# A minibinder against a type I DNA-methyltransferase subunit

The target is DNA-methyltransferase subunit M of a type I restriction-modification system from an unclassified Methanosarcina.

Target sequence: MQSIEQMSYLFSMKKLEDMDVLEQGWANVNGQVYVSIYEGHEDCRWSEWKHKPAEEMMKHVRDVVFPFIKNIHDGERFFRSI

Starting binder: SAEELDRMFERNWNRGTELLDIAERRGLTSAEMSEFLRVLKILIALAIIFVKRMRLRKAGIDPDQ

Folding the sequences together gives this model.
């Protein structure tokens, strides 16, 4: 039985989405504008791909999730340098 | 340190990309799939760290001190 341990590897993706949802909620309460990390990338939300069959999930990770993660790193490096 | 985070990201991103290429060409063994899921977990944890660092910087706080 491997499902619980395999889910732990992907739970971090849920954490990233939950963090974004929480930040949006705080901005709403404070009357502030928050631009989601998922703006323009809604298909990267764990809730959008968590139920995909395994073949589709790997293709989604390759074509959507990996580029999204790379963009987060590149963005942080850029903001670090200005 | 930011340099250590960059090295961790680059190492894991390179390995993850390599495993994705292998998966497309011939599929992954069970061991390779386990490694890929661990790499993916690390990359996502790093993405969370990078987002937090950007938010601190926007608040005027140097995440490197």
């Amino acid at each position: 039985m491997q499902s619980i341990e395999q889910m732990s590897y992907l739970f971090s993706m849920k954490k990233l989405e939950d963090m974004d949802v929480l930040e949006q909620g705080w901005a709403n309460v404070n009357g502030q504008v928050y631009v989601s990390i998922y703006e323009g990338h809604e298909d990267c939300r764990w809730s959008e791909w968590k139920h995909k069959p395994a073949e589709e999930m790997m293709k989604h990770v390759r074509d959507v999730v990996f580029p999204f993660i790379k963009n987060i790193h590149d963005g942080e490096r850029f903001f670090r340098s200005i | 340190s930011a340099e250590e985070l960059d090295r961790m990201f680059e190492r894991n991103w390179n390995r993850g990309t390599e495993l994705l290429d292998i998966a497309e060409r011939r599929g992954l063994t069970s061991a390779e799939m386990s490694e890929f899921l661990r790499v993916l977990k690390i990359l996502i944890a790093l993405a969370i760290i990078f987002v937090k660092r950007m938010r601190l910087r926007k608040a005027g706080i140097d995440p490197d001190q």

Every structure and change in binding described here is computed, not measured.

## The two binder helices and the target's 58–80 stretch

The first variant combines F9Y with I48A and ranks worse than the starting design. On binder helix 1, F9 lies against target I69, K70 and H73, whereas tyrosine keeps only H73. On helix 2, trimming I48 gives up target K15 and L16, leaving M19. Either loss of nonpolar contact could be responsible.

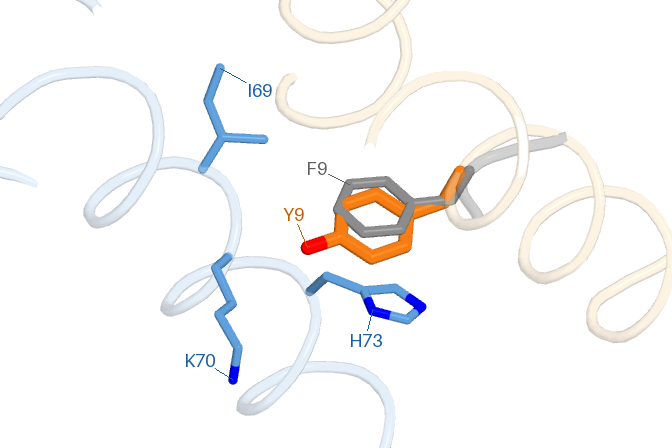
F9Y beside target I69, K70 and H73, with the old side chain gray, the new one orange and target residues blue. In every panel, a dashed line is a polar contact in that particular model; the discussion ignores those that don't recur across predictions.

D6K with F36W is predicted to diminish binding sharply. Binder D6 hydrogen-bonds to target H73 and forms salt bridges with R77 and R80; lysine, presumably repelled by those arginines, finds no stable partner. Tryptophan at binder 36 retains target M58 and V61 but not F66. The two effects cannot be separated here.

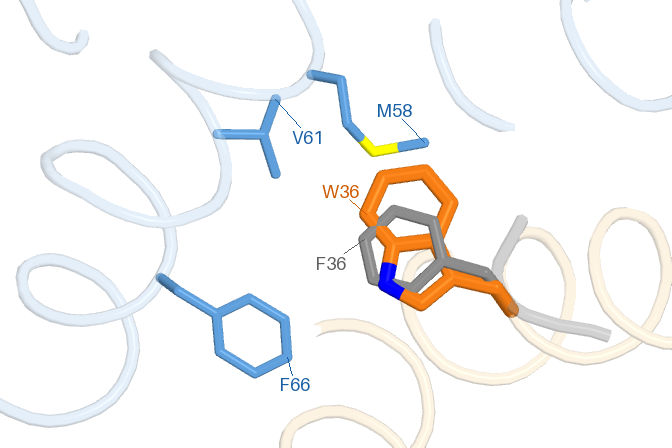
F36W with target M58, V61 and F66.

Pairing F9L with R53V ranks worse. The binder's leucine reaches target H73 but not I69 or K70, while its valine still touches target E76 without the salt bridge that arginine provides. The missing charge pair is a plausible cost, though it is not tested alone.

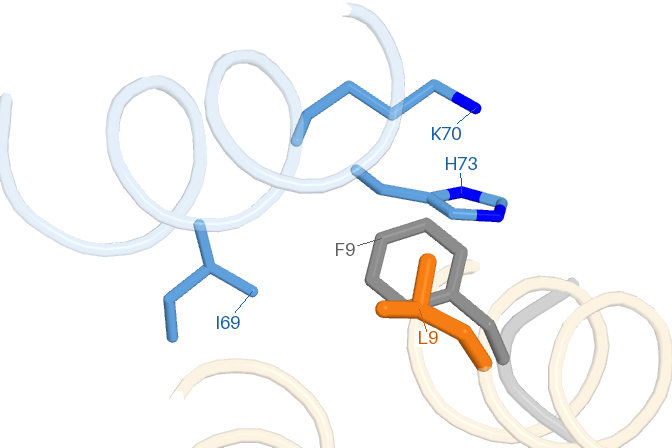
F9L beside target I69, K70 and H73.

Predicted binding diminishes with L20F and M54R. On helix 1, phenylalanine adds target M58 and V61 to the leucine's R62 and F66. On helix 2, M54 rests against target E76 and F79, and arginine holds only F79. A wider footprint at one site does not ensure a better design.

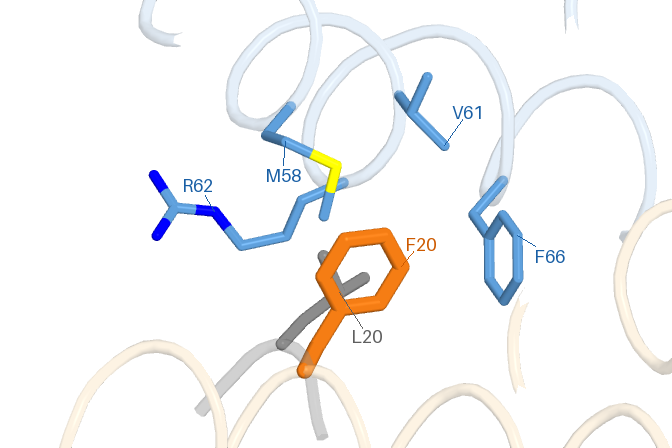
L20F among target M58, V61, R62 and F66.

The variant carrying E24Y and A47K also ranks worse. Binder position 24 loses its salt bridge to target R62. Binder A47 touches just target I72, while lysine extends to I37, F68 and I69 and hydrogen-bonds to the I37 backbone. Burying a charge among such nonpolar neighbours may cost more than these contacts return.

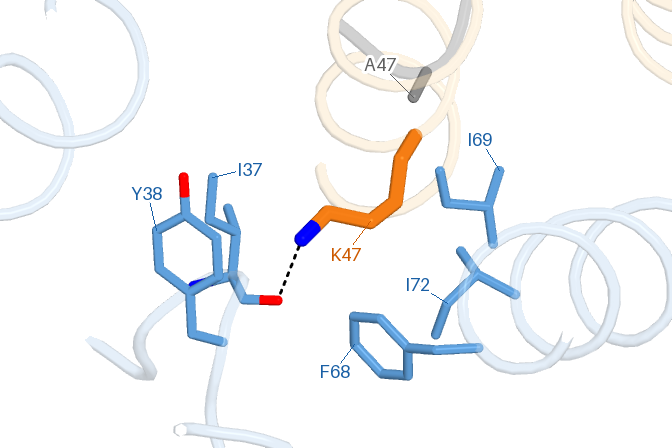
A47K with target I37, Y38, F68, I69 and I72.

L28V together with M54R is predicted to diminish binding. Binder L28, in the loop, only grazes target M58, and valine makes no lasting contact. Arginine at binder 54 loses target F79 and hardly reaches E76. That larger change makes M54R the likelier culprit.

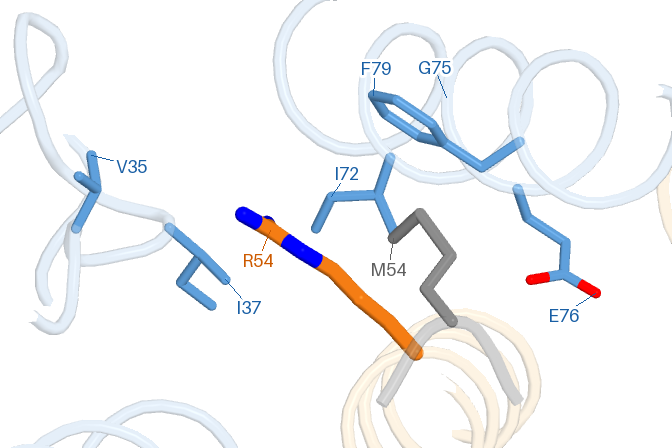
M54R near target I72, G75, E76 and F79.

A23S with R57E ranks better, and this variant becomes the parent. Binder position 23 merely brushes target M58 either way. Binder R57 forms a salt bridge with target E76 but also sits near the positive R80. Glutamate removes that repulsion and keeps target F79, though it now lies against the negative E76. Elsewhere, binder L40 gains target Y9 and V61. Relief near R80 may help, but the charge trade is ambiguous and neither swap is isolated.

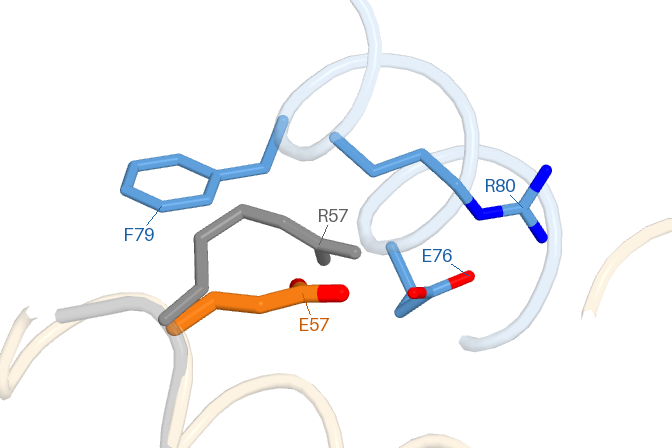
R57E beside target E76, F79 and R80.

## Along helix 2 and around target R62

K58R alone leaves the ranking essentially unchanged. Near the end of binder helix 2, lysine and arginine both lean on target F79, consistent with one long, positive side chain standing in for another. The parent keeps its lysine.

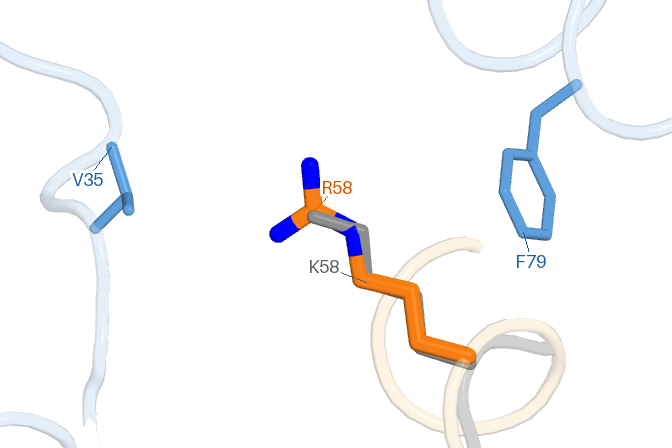
K58R with target V35 and F79.

Together, S34E and A47V are predicted to boost binding, and both carry forward. Valine extends the binder's contact from target I72 to L16 and I69, apparently filling nonpolar space without the charge that lysine brings. Binder position 34 goes from skimming target E5 to placing a like charge near it. Valine therefore looks the likelier contributor, although the pair cannot prove it.

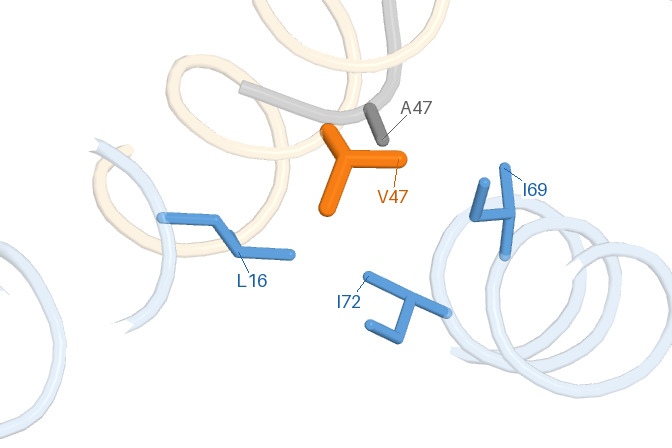
A47V among target L16, I69 and I72.

The single swap E24L ranks better and joins the parent. On helix 1, glutamate forms a salt bridge with target R62; leucine stays against R62 and also meets M58 and K59. Nearby, binder L20 picks up target M58 and V61. This patch seems to reward covering the methionine and the hydrocarbon stems of its basic residues more than pairing a charge from this position.

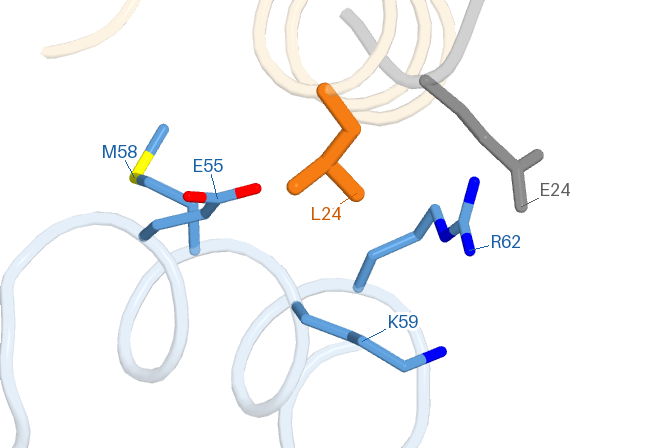
E24L with target E55, M58, K59 and R62.

With L40M, predicted binding holds steady. In the middle of helix 2, methionine keeps the leucine's contact with target M13 and adds F66. The extra reach brings no evident benefit, and the swap is not retained.

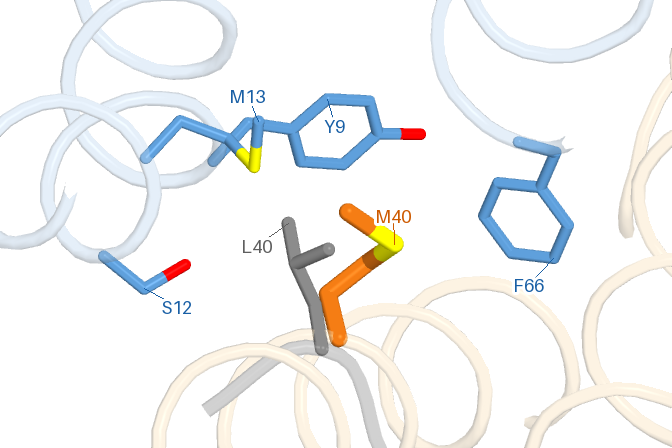
L40M near target Y9, S12, M13 and F66.

On its own, M54R ranks worse. Here the binder's arginine preserves contact with target E76 and F79 and even adds a salt bridge to E76, so the local contacts do not explain the result. Farther away, binder W13 loses target I69 and its hydrogen bond to the F66 backbone. All three variants with this swap fall behind their parents, suggesting that the site prefers an uncharged side chain.

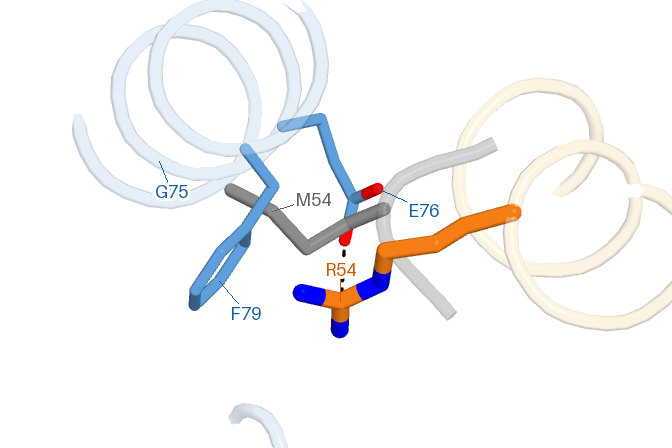
M54R beside target G75, E76 and F79.

## Helix 1 and the neighbouring face of helix 2

D21Y plus S23N is predicted to diminish binding. In the parent, binder D21 forms a salt bridge with target R62, whereas tyrosine has no steady partner. Binder position 23 remains at the fringe of target M58, and binder L20 loses M58 and V61. The broken bridge or the looser packing could account for the drop.

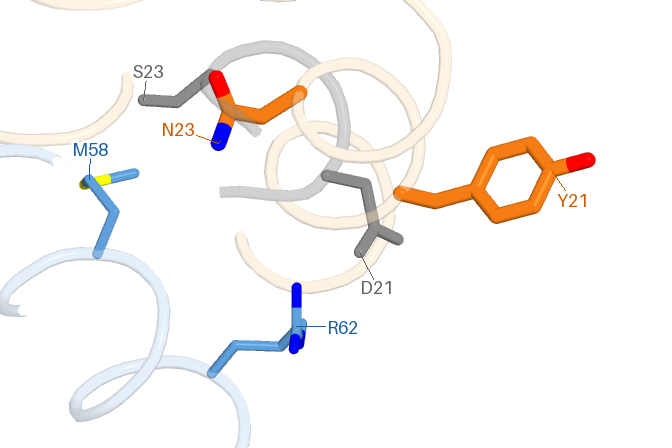
D21Y and S23N with target M58 and R62.

Combining F9Q and R53Y ranks far worse. Glutamine keeps target H73 but lets go of I69 and K70, and tyrosine gives up the salt bridge to target E76 for a glancing contact with R80. Binder W13, L43 and V47 also lose target I69, so the damage seems to spread through the nonpolar centre of the interface.

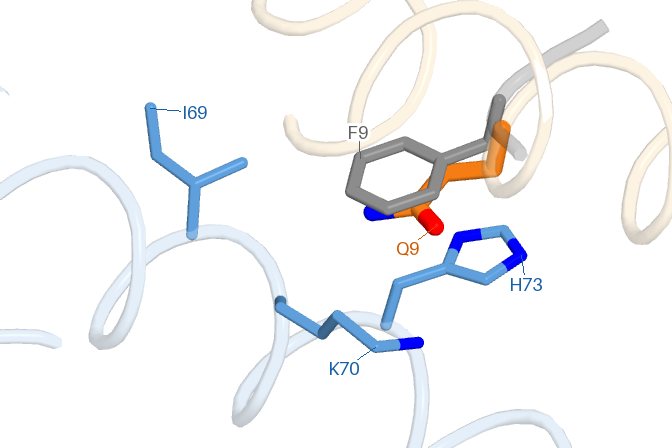
F9Q beside target I69, K70 and H73.

F36L with L37M ranks level with the parent, which stays as it is. Leucine at binder 36 loses target F66 and scarcely reaches M58, while methionine at binder 37 maintains the contact with target Y9. Binder L40 now meets target F66, perhaps compensating for the missing ring.

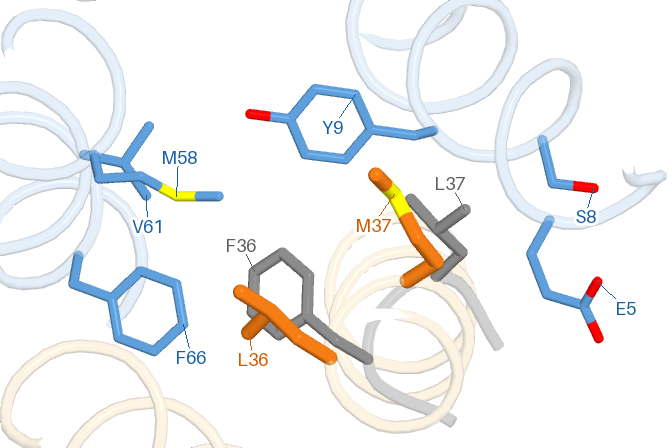
F36L and L37M near target Y9, M58, V61 and F66.

D21E and I44D make no appreciable difference to predicted binding, and neither is kept. Glutamate preserves the salt bridge to target R62. Binder I44 sits against target S12, M13 and L16; aspartate touches M13 and K15 and hydrogen-bonds to the backbone of K14, K15 and L16. Those bonds may offset the usual cost of putting a charge in a nonpolar position.

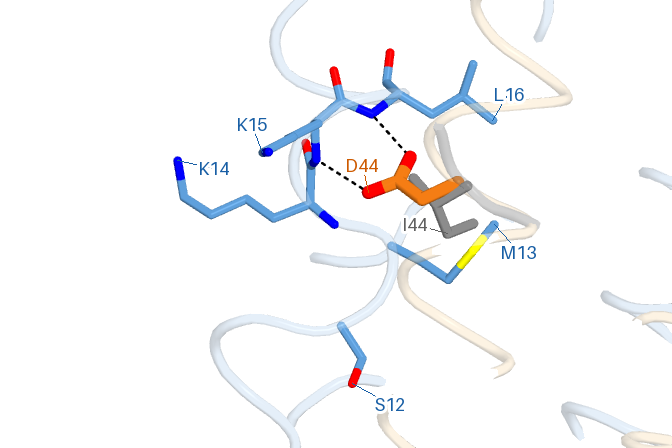
I44D with target S12, M13, K14, K15 and L16.

D6N, made alone, is predicted to diminish binding greatly. Asparagine is nearly the same size as aspartate and keeps the hydrogen bond to target H73, but the salt bridge to R80 disappears. Binder A2 also loses target R80, and binder W13 loses target I69 and its bond to the F66 backbone. Together with the D6K variant, this points to the negative charge as the important feature.

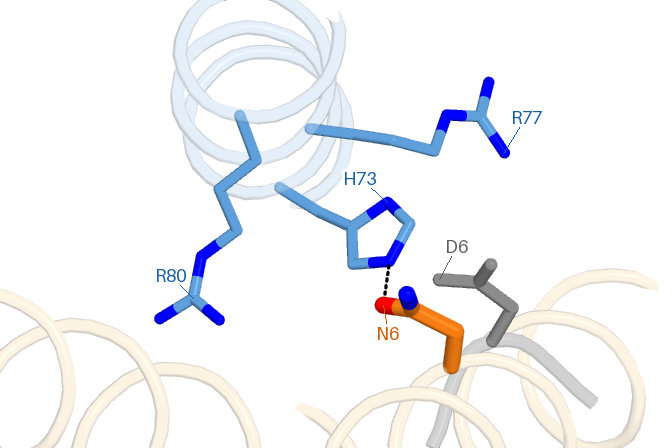
D6N beside target H73, R77 and R80.

The ranking is about the same for F9L with L37Y, so the parent stands. Leucine again retains only target H73, and tyrosine at binder 37 takes over the contact with target Y9. The binder can evidently do without its F9 ring in this setting, which cautions against blaming position 9 alone for the earlier losses.

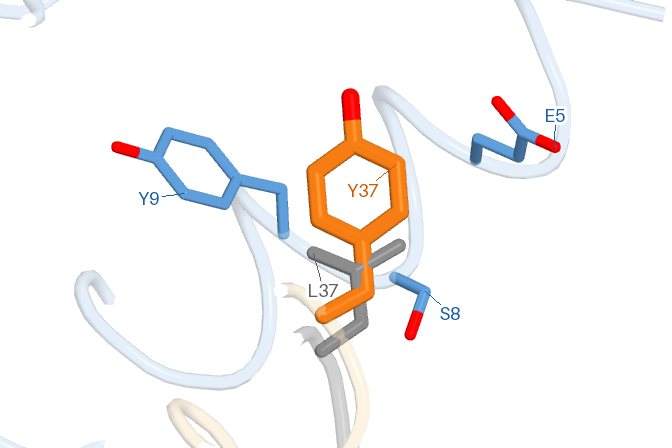
L37Y with target E5, S8 and Y9.

F36W combined with L43F ranks far worse. Tryptophan keeps target F66 but exchanges M58 for Y9, while phenylalanine meets target F66 and I69 just as leucine does. Binder W13 loses target I69 and its backbone hydrogen bond, and binder L40 loses target M13. The larger side chains may crowd the space around F66 and displace their neighbours.

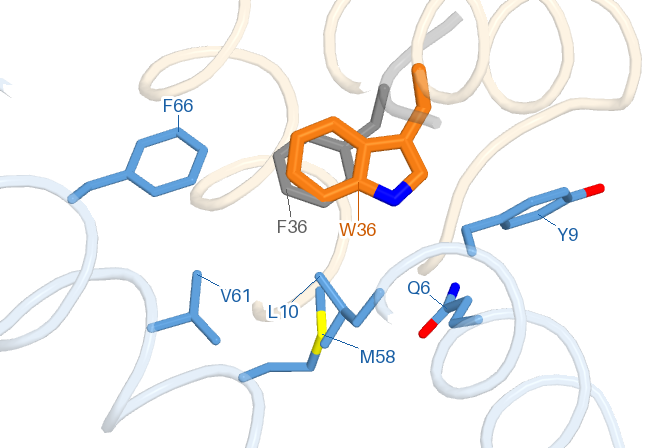
F36W near target Y9, M58, V61 and F66.

## The whole interface

The best design carries A23S, E24L, S34E, A47V and R57E. It ranks far better than the start, and its interface is predicted with confidence.

Final binder: SAEELDRMFERNWNRGTELLDISLRRGLTSAEMEEFLRVLKILIALVIIFVKRMRLEKAGIDPDQ

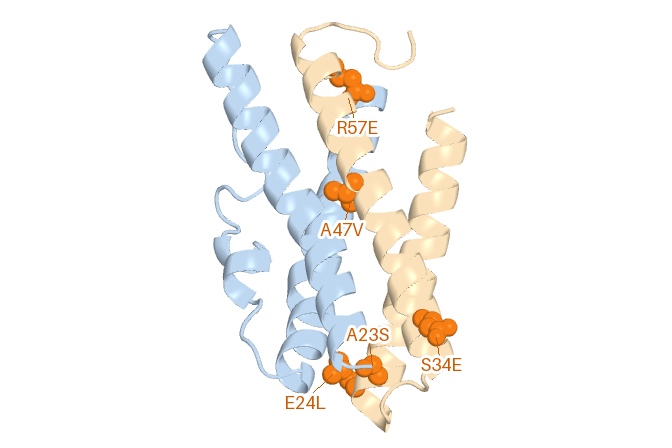
The final complex, with the target pale blue, the binder pale orange and side chains that differ from the start as orange spheres.

The predictions favor a nonpolar binder face, with W13, L20, L24, L43 and V47 covering the target from M58 through F66 to I69 and I72. Leucine at binder 24 is the one gain shown in isolation. A compact hydrophobe appears to suit binder 47, and methionine is preferred to arginine at 54, beside target F79.

Around that face, they favor complementary charges, most clearly binder D6 opposite target R80. Paired swaps also support an acid at binder 21 facing target R62 and arginine at binder 53 facing target E76. Binder positions 37, 40, 44 and 58 tolerate the alternatives tried, while phenylalanine remains a sound choice at 9 and 36, where leucine can be accommodated.

The predictions argue against removing the charge at binder 6 or putting arginine at 54. With less certainty, since these swaps come in pairs, they also disfavor tyrosine or glutamine at binder 9, lysine at 47, and added aromatic bulk at 20, 36 or 43.